# Editing a minibinder against HypA

The target is the hydrogenase maturation factor HypA from Desulfomonile tiedjei, a member of a family that helps deliver nickel to hydrogenases.

Target sequence: MHEMAIVQSIMEILEQQATLHNAKKIVRVSLEFGALTGVMPASIEFGFEVLSKGGIAEGAALDIHIIPIKLYCFDCKKEVTLEDYQPMCPVCSSTSVHIIQGRDEMRIASLEIEDGSS

Starting binder, 71 residues: QPEEDELRYRIYFDPFGQVTYVEVYARKDNKQYVIFLDKNGKEIGEIELDSDVDPDEWSDLDYDEDIKALL

Predicted starting complex, target first:
Amino acid sequence: MHEMAIVQSIMEILEQQATLHNAKKIVRVSLEFGALTGVMPASIEFGFEVLSKGGIAEGAALDIHIIPIKLYCFDCKKEVTLEDYQPMCPVCSSTSVHIIQGRDEMRIASLEIEDGSS
Amino acid sequence: QPEEDELRYRIYFDPFGQVTYVEVYARKDNKQYVIFLDKNGKEIGEIELDSDVDPDEWSDLDYDEDIKALL
Repeated sequence: MHEMAIVQSIMEILEQQATLHNAKKIVRVSLEFGALTGVMPASIEFGFEVLSKGGIAEGAALDIHIIPIKLYCFDCKKEVTLEDYQPMCPVCSSTSVHIIQGRDEMRIASLEIEDGSS
Repeated sequence: QPEEDELRYRIYFDPFGQVTYVEVYARKDNKQYVIFLDKNGKEIGEIELDSDVDPDEWSDLDYDEDIKALL
């Protein structure tokens, strides 16, 4: 996983959203990543600092949230949240399970902007 | 009022990147408010904040179920 490439994609989206909302400055960005993406928050933070320099998001606060792994167990017929990935239901040890979140999410959850309207 | 020229707002997105709602931080007559707008910019609610809430903390607010139902 190349965190710098991820941040570059995020910066492109931020520029599009800033234009769409006529923002003067982005002051806070909230990101969500699935736990299984393996992204390192510190690397995202570093890449964001580097790639935001001179732009509308320079100096913005960055919140990073890791979306926990959630399995659906076909034997228990329920969802189970995991702290660490395992290929079976932690309740009944069934391997008849499916990942329903925490796999590959990479998104902007919210954007806080300052409108210097005149 | 011109005194509210430092307007801050927070745009929330669904997993597909579409705006779901917007929170507008507003200050008027020494009171602080969060105004909720729908995806079309129409006001759907507001709450008054305690006067000592730091604007940097309003994005961490945990709204009650009545507010969540509007969103």

The site centres on a target strand running from Arg107 to Asp115, flanked by Val27 and Arg28 on another strand and by the helical residues Gln17 and His21. The binder's first strand lies alongside it, with binder residues 7, 9, 11 and 13 making backbone hydrogen bonds to target Asp115, Ile113, Leu111 and Ala109, respectively.

All structures and binding outcomes here are computed rather than measured. Every edit is made in the binder, and each variant is compared with the template, the best design up to that point.

## Arg8 to Phe, Tyr9 to Leu and Ile11 to Trp

In the starting binder, Arg8 forms a salt bridge with target Glu112. Tyr9 hydrogen-bonds to the backbone of target His21 and rests on Ile113 and Asp115, while Ile11 lies against His21. Versus the template, this variant is probably a far weaker binder. No reliable pose emerges, so the loss of polar contacts cannot be separated from possible crowding by the bulky tryptophan.

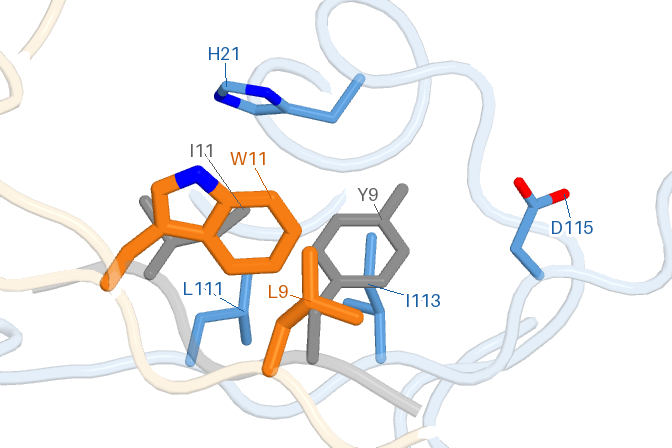
Ile11 to Trp and Tyr9 to Leu, overlaid on the earlier pose near target His21, Leu111, Ile113 and Asp115, with old side chains gray, new ones orange and target residues blue. Only one of the repeated predictions is pictured each time, with dashes for its possible hydrogen bonds; the discussion ignores those that don't recur across predictions.

## Arg8 to His, Tyr9 to Phe and Pro15 to Asp

The same binder arginine and tyrosine change, along with Pro15, a loop residue resting on target Arg107. Predicted binding falls sharply, and again the binder cannot be placed with confidence. Histidine is shorter than arginine and mostly neutral, and phenylalanine lacks tyrosine's hydroxyl, so both may forfeit polar contacts.

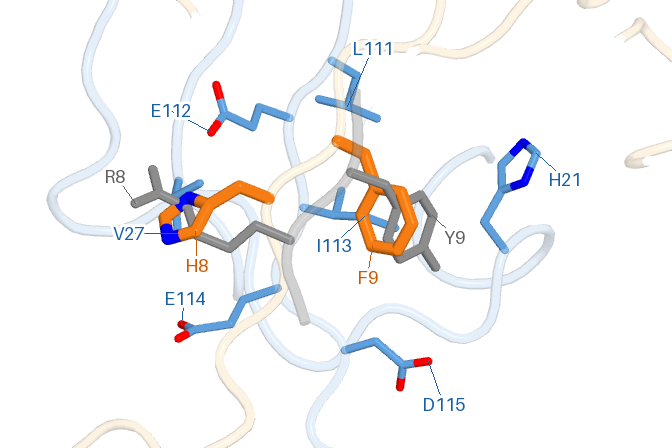
Tyr9 to Phe and Arg8 to His, overlaid on the earlier pose near target His21 and Glu112 to Asp115.

## Tyr9 to Lys

Here the binder tyrosine that touches target His21, Ile113 and Asp115 is replaced alone. Per the model, the edit probably enhances recognition of the target greatly, and the variant becomes the template.

Lys9 gives up the His21 hydrogen bond, keeps the backbone pairing and packing with Ile113, and forms a salt bridge with Asp115. Lysine plausibly suits this spot because its hydrocarbon stem can cover the isoleucine while its charged tip reaches the aspartate. Elsewhere, binder Arg8 loses its bridge to target Glu112, which now accepts a hydrogen bond from binder Trp58. Binder Ile11 gains contact with target Ile113, Arg10 hydrogen-bonds to target Ser30, and Glu6 no longer sits close to the like-charged target Glu114.

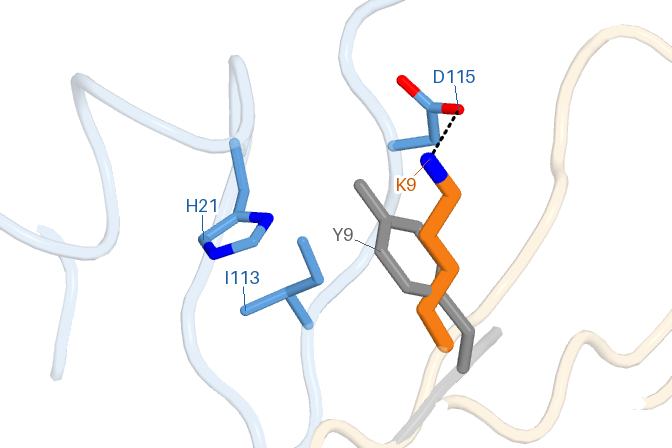
Tyr9 to Lys, with target His21, Ile113 and Asp115.

## Arg8 to Trp

Binder Arg8 now only grazes target Ile113 and Glu114. With tryptophan in its place, predicted binding is impaired. The new ring does settle against Glu114, so the contacts do not explain the decline, although removing a positive charge beside an acidic stretch may carry a cost.

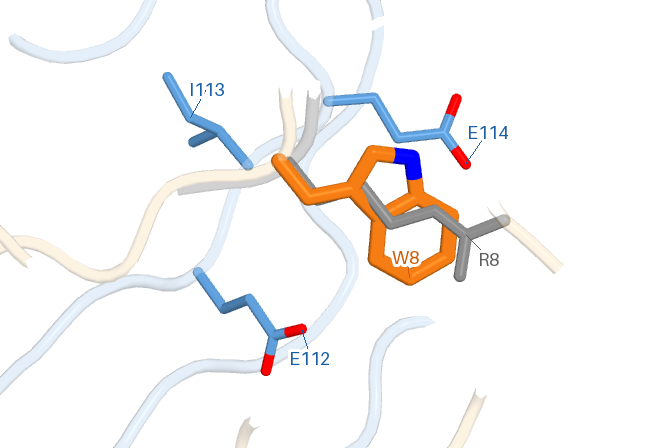
Arg8 to Trp, with target Glu112, Ile113 and Glu114.

## Leu7 to Val, Arg10 to Leu and Phe13 to Tyr

Binder Leu7 pairs with the backbone of target Asp115. Arg10 hydrogen-bonds to target Ser30 and Ser110 and lies against Glu112, while Phe13 nestles among target Gln17, Ile108, Ser110 and Leu111. The variant is probably a weaker binder than the template.

Val7 keeps the backbone bond, and Tyr13 adds a hydrogen bond to Gln17 while trading Leu111 for Ala109. Leu10 retains only the Glu112 contact. Binder Arg8 regains its bridge to that glutamate, but Trp58 loses its bond to it. The lost hydrogen bonds may outweigh the gains.

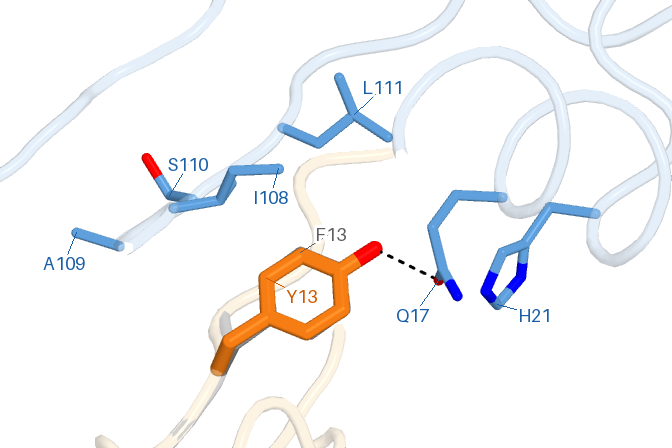
Phe13 to Tyr, with target Gln17, His21 and Ile108 to Leu111.

## Glu6 to Ile, Arg8 to Trp and Tyr12 to Asn

Binder Glu6 has no lasting target contact, Arg8 grazes target Ile113 and Glu114, and Tyr12 rests on target Ser110. Predicted binding rises, and all three edits are carried forward.

Ile6 lies against target Asp115 and Trp8 against Glu114, whereas Asn12 only skims Ala109 and Ser110. Binder Arg10 loses its serine hydrogen bonds, and Phe13 exchanges target Leu111 for Ala109. Since Trp8 alone is unfavorable, the gain seems to need one or both companion edits. Removing Glu6 may offset the loss of the arginine's charge near the acidic end of the target strand.

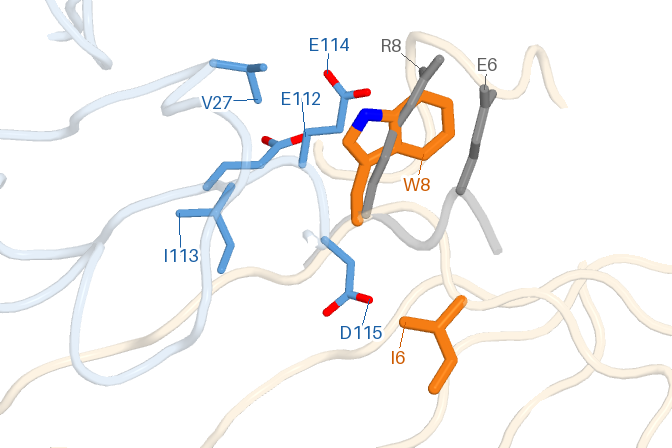
Arg8 to Trp and Glu6 to Ile, with target Val27 and Glu112 to Asp115.

## Ile47 to Lys

Ile47, on the binder's fourth strand, makes no persistent contact with the target. Per the model, the edit probably impairs recognition severely. Lys47 also stays clear of the target, yet binder Leu7, Trp8 and Trp58 lose their contacts or bonds with target Asp115, Glu114 and Glu112, and Arg10 bridges to Glu112. A charge at this hydrophobic position may disturb the fold that supports the interface.

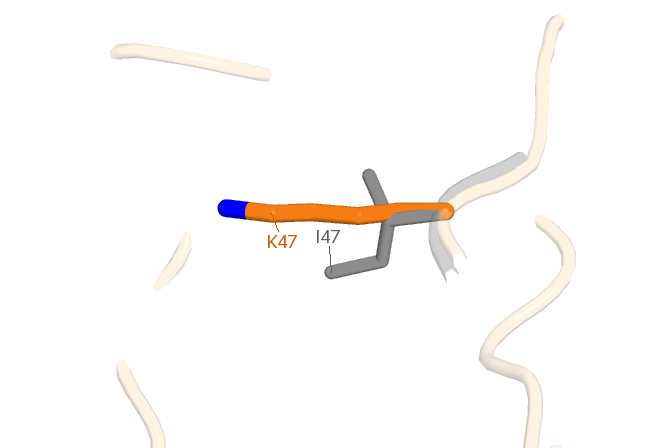
Ile47 to Lys, with no target residue near enough to draw.

## Asn30 to Gly

Binder Asn30 lies in a loop away from the target. Predicted binding under this edit is strongly impaired. Gly30 makes no contact either, but binder Trp8 moves from target Glu114 to Glu112, and Trp58 leaves Glu112. Glycine's flexibility might loosen the fold, though the link is uncertain.

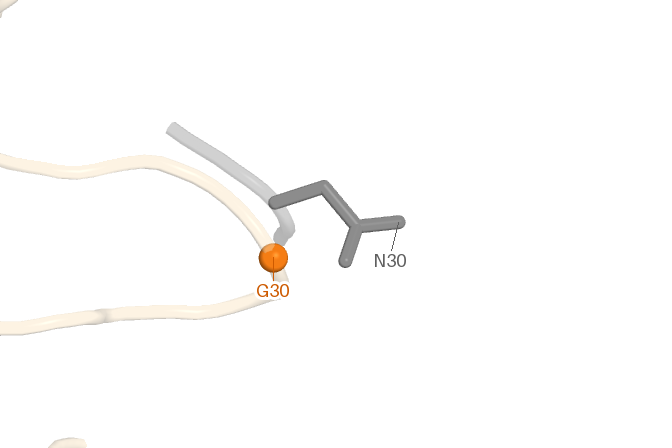
Asn30 to Gly, with no target residue within drawing range.

## Pro15 to Lys, Val22 to Ile and Asp60 to Gln

Binder Pro15 rests on target Arg107, Val22 on the second strand has no stable target contact, and Asp60 forms a salt bridge with target Arg28. The variant is probably about as good a binder as the template, which is retained. Lys15 still lies against Arg107, Ile22 brushes target His21, and Gln60 only grazes Arg28. Either the bridge contributes little or the other edits compensate for it.

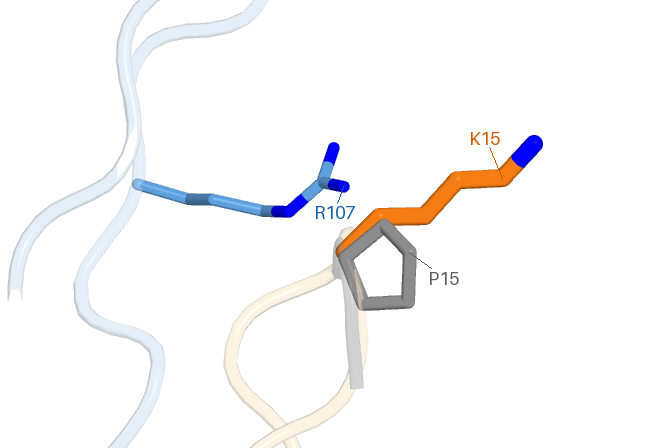
Pro15 to Lys, with target Arg107.

## Leu7 to Glu, Asn12 to Asp and Val19 to Ile

Binder Leu7 pairs with the backbone of target Asp115, Asn12 skims target Ala109 and Ser110, and Val19, in a loop, brushes target His21. Predicted binding drops steeply. The edited residues keep these contacts, but binder Trp8 shifts to target Glu112, Arg10 leaves Ser110 to bridge with Glu112, and Ile11 loses Ile113. Added negative charge facing an acidic strand is a plausible cause.

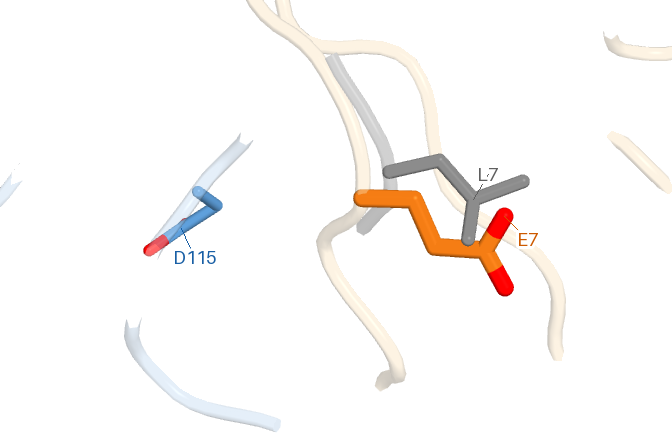
Leu7 to Glu, with target Asp115.

## Asp5 to Ile

Asp5 sits early in the binder's first strand, without a consistent target partner. Per the model, the edit probably impairs recognition greatly. Ile5 finds no partner either. Binder Trp58 and Ser59 lose their hydrogen bonds to target Glu112, which bridges to Arg10 instead, and Ile11 gains contact with target Leu111. Why this edit causes the rearrangement is unclear.

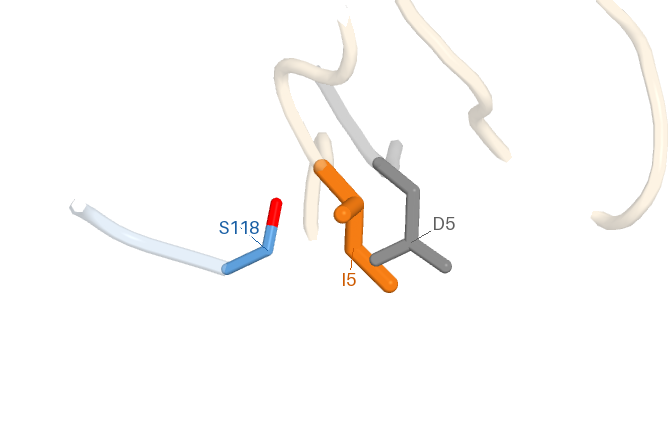
Asp5 to Ile, with target Ser118.

## Asp5 to Ile, Pro15 to Lys and Gln18 to Asn

The same Asp5 edit is combined with changes to binder Pro15, which rests on target Arg107, and Gln18, a loop residue with no regular target contact. Predicted binding is improved, and this variant becomes the template.

Lys15 keeps the Arg107 contact, while Ile5 and Asn18 make none, so the contacts offer no explanation. Ile5 is strongly unfavorable alone, and Lys15 has appeared in a neutral variant, which suggests that the effects depend on the combination.

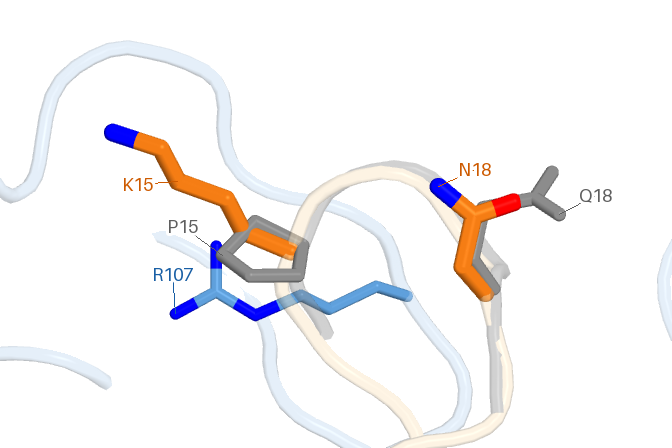
Pro15 to Lys and Gln18 to Asn, with target Arg107.

## Pro2 to Gly, Tyr25 to Phe and Gln32 to Ser

These binder residues lie near the amino terminus and on the second and third strands, and none holds a target contact. The variant is probably a weaker binder than the template. The replacements also stay off the target, but binder Trp58 and Ser59 release target Glu112 as Arg10 bridges to it. The effect is presumably indirect.

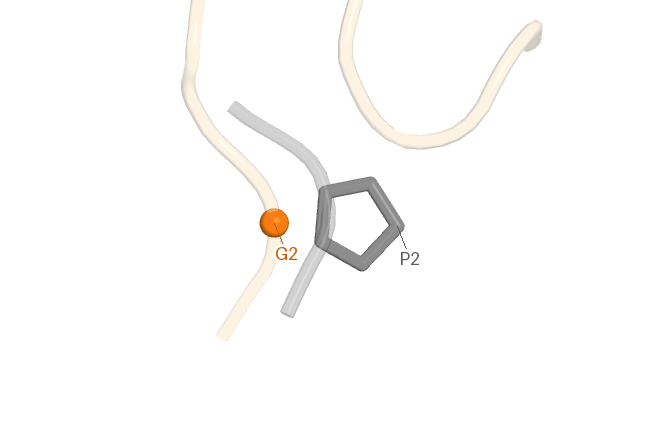
Pro2 to Gly, with no target residue close enough to show.

## Ile35 to Val, Glu43 to Gln and Ser51 to Pro

Ile35 is on the binder's third strand, and Glu43 and Ser51 are in loops, all without steady target partners. Predicted binding is far below the template's. The new residues touch nothing on the target, yet the bonds from binder Leu7 to target Asp115 and from Trp58 to Glu112 disappear, and Trp8 slips from Glu114 to Glu112. Altered internal packing or a stiffened loop could be responsible.

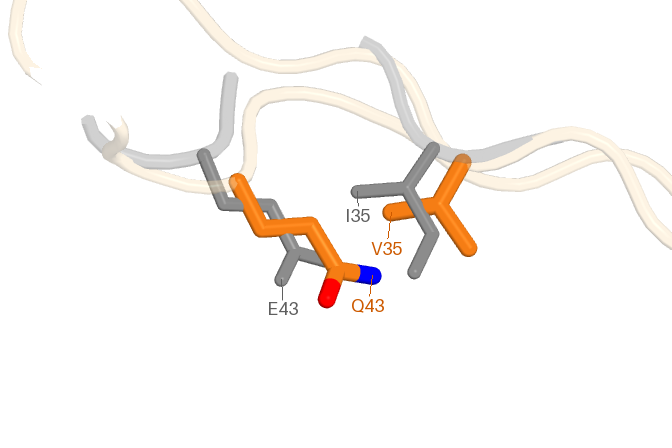
Ile35 to Val and Glu43 to Gln, with no target residue near enough to draw.

## Trp8 to Arg, Lys9 to Met and Asp14 to Ser

Binder Trp8 rests on target Glu114, Lys9 covers Ile113 and bridges to Asp115, and Asp14 grazes target Arg107. Per the model, these edits probably impair recognition severely, and no dependable pose is found. Arginine at position 8 is tolerated in earlier templates, so suspicion falls on Met9, which resembles lysine in shape but lacks its charge. That edit is not isolated, however.

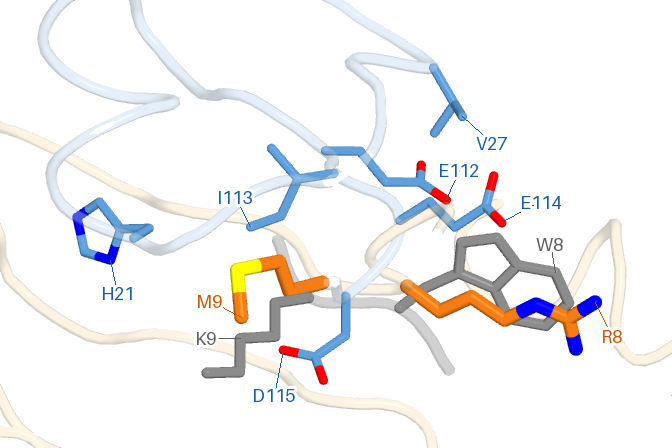
Lys9 to Met and Trp8 to Arg, overlaid on the earlier pose near target His21, Val27 and Glu112 to Asp115.

## Leu7 to Ile, Lys9 to Glu and Val19 to Ile

Binder Leu7 and Lys9 hold target Asp115 by a backbone bond and a salt bridge, and Val19 brushes target His21. Predicted binding is strongly impaired. The binder adopts a different pose, in which Ile7 has no stable contact, Glu9 hydrogen-bonds to His21, and Ile19 meets target Ile13. Repulsion between Glu9 and Asp115 likely disfavors the original arrangement.

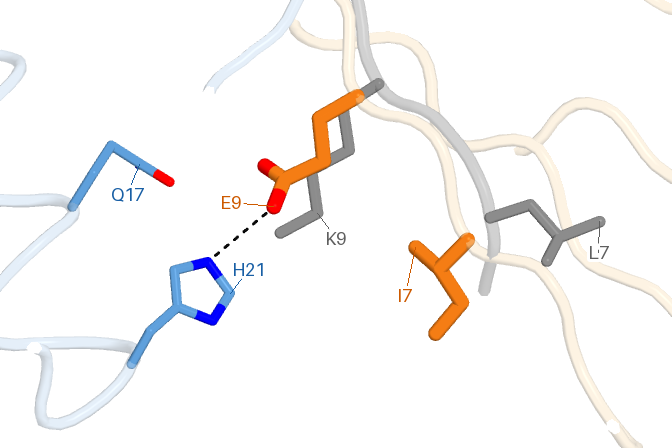
Lys9 to Glu and Leu7 to Ile, with the old binder overlaid on the new pose near target Gln17 and His21.

## Trp8 to Phe, Asn12 to Glu and Val19 to Ala

Binder Trp8 lies on target Glu114, while Asn12 lightly touches target Ala109 and Ser110, and Val19 lightly touches His21. Versus the template, the variant is probably the weaker binder. Phe8 and Glu12 keep their predecessors' contacts, and Ala19 loses His21. The smaller side chains at positions 8 and 19, or the added negative charge, may account for the decline.

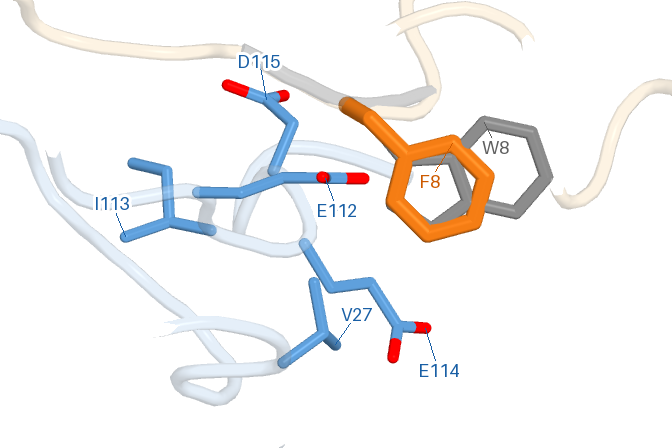
Trp8 to Phe, with target Val27 and Glu112 to Asp115.

## Trp58 to Arg

From a binder loop, Trp58 lies against target Glu112 and hydrogen-bonds to it. With arginine here, predicted binding falls sharply. Arg58 forms salt bridges with target Glu112 and Glu114, and binder Arg10 also bridges to Glu112. However, binder Ser59 loses its bond to Glu112, Trp8 leaves Glu114, and Leu7 unpairs from Asp115. The new charge pairs seem to come at the expense of the fit along the strand.

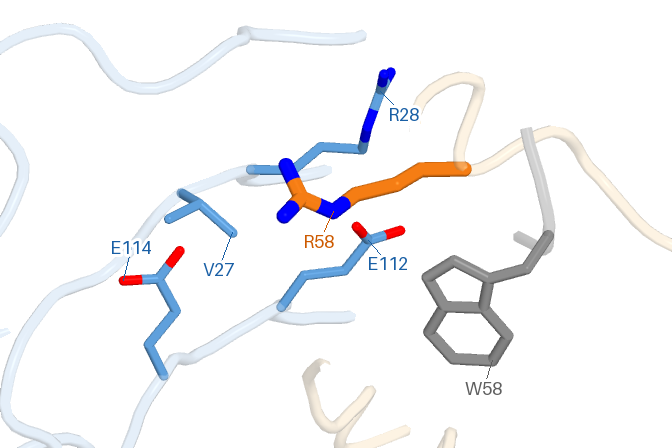
Trp58 to Arg, with the old binder overlaid on the new pose near target Val27, Arg28, Glu112 and Glu114.

## The resulting design

The best design overall carries Asp5 to Ile, Glu6 to Ile, Arg8 to Trp, Tyr9 to Lys, Tyr12 to Asn, Pro15 to Lys and Gln18 to Asn. It is predicted to bind far better than the starting design, and its interface is modelled with confidence.

Final sequence: QPEEIILWKRINFDKFGNVTYVEVYARKDNKQYVIFLDKNGKEIGEIELDSDVDPDEWSDLDYDEDIKALL

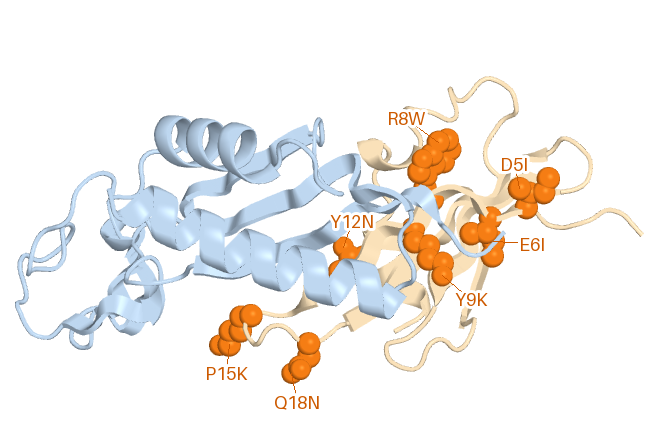
The whole final complex, with the target pale blue, the binder pale orange and the side chains that differ from the start as orange spheres.

## What HypA wants from a binder

The predictions favor a binder strand paired through residues 7, 9, 11 and 13 with the target backbone from Asp115 to Ala109. The clearest side-chain preference is lysine at binder position 9, covering target Ile113 and reaching Asp115. Every variant with Leu, Phe, Met or Glu there loses or changes the pose, although each carries other edits too.

Hydrophobic binder residues line the rest of the strand, with Ile11 against target His21 and Ile113, and Phe13 among Gln17, Ile108, Ala109 and Ser110. Ile6 on target Asp115 and Trp8 on Glu114 are favored as part of a combination, as are Ile5, Lys15 and Asn18. At target Glu112, the predictions prefer hydrogen bonds from binder Trp58 and Ser59, with Arg10 lying alongside. A salt bridge from Arg10 to that glutamate repeatedly accompanies weaker predicted binding, and the bridge from binder Asp60 to target Arg28 may be dispensable.

The predictions argue against adding acidic residues at binder positions 7, 9 and 12, and against trading Trp58 for arginine merely to gain charge pairs. They also favor keeping binder Ile47 and Asn30, whose replacement disturbs the modelled interface even though neither touches the target.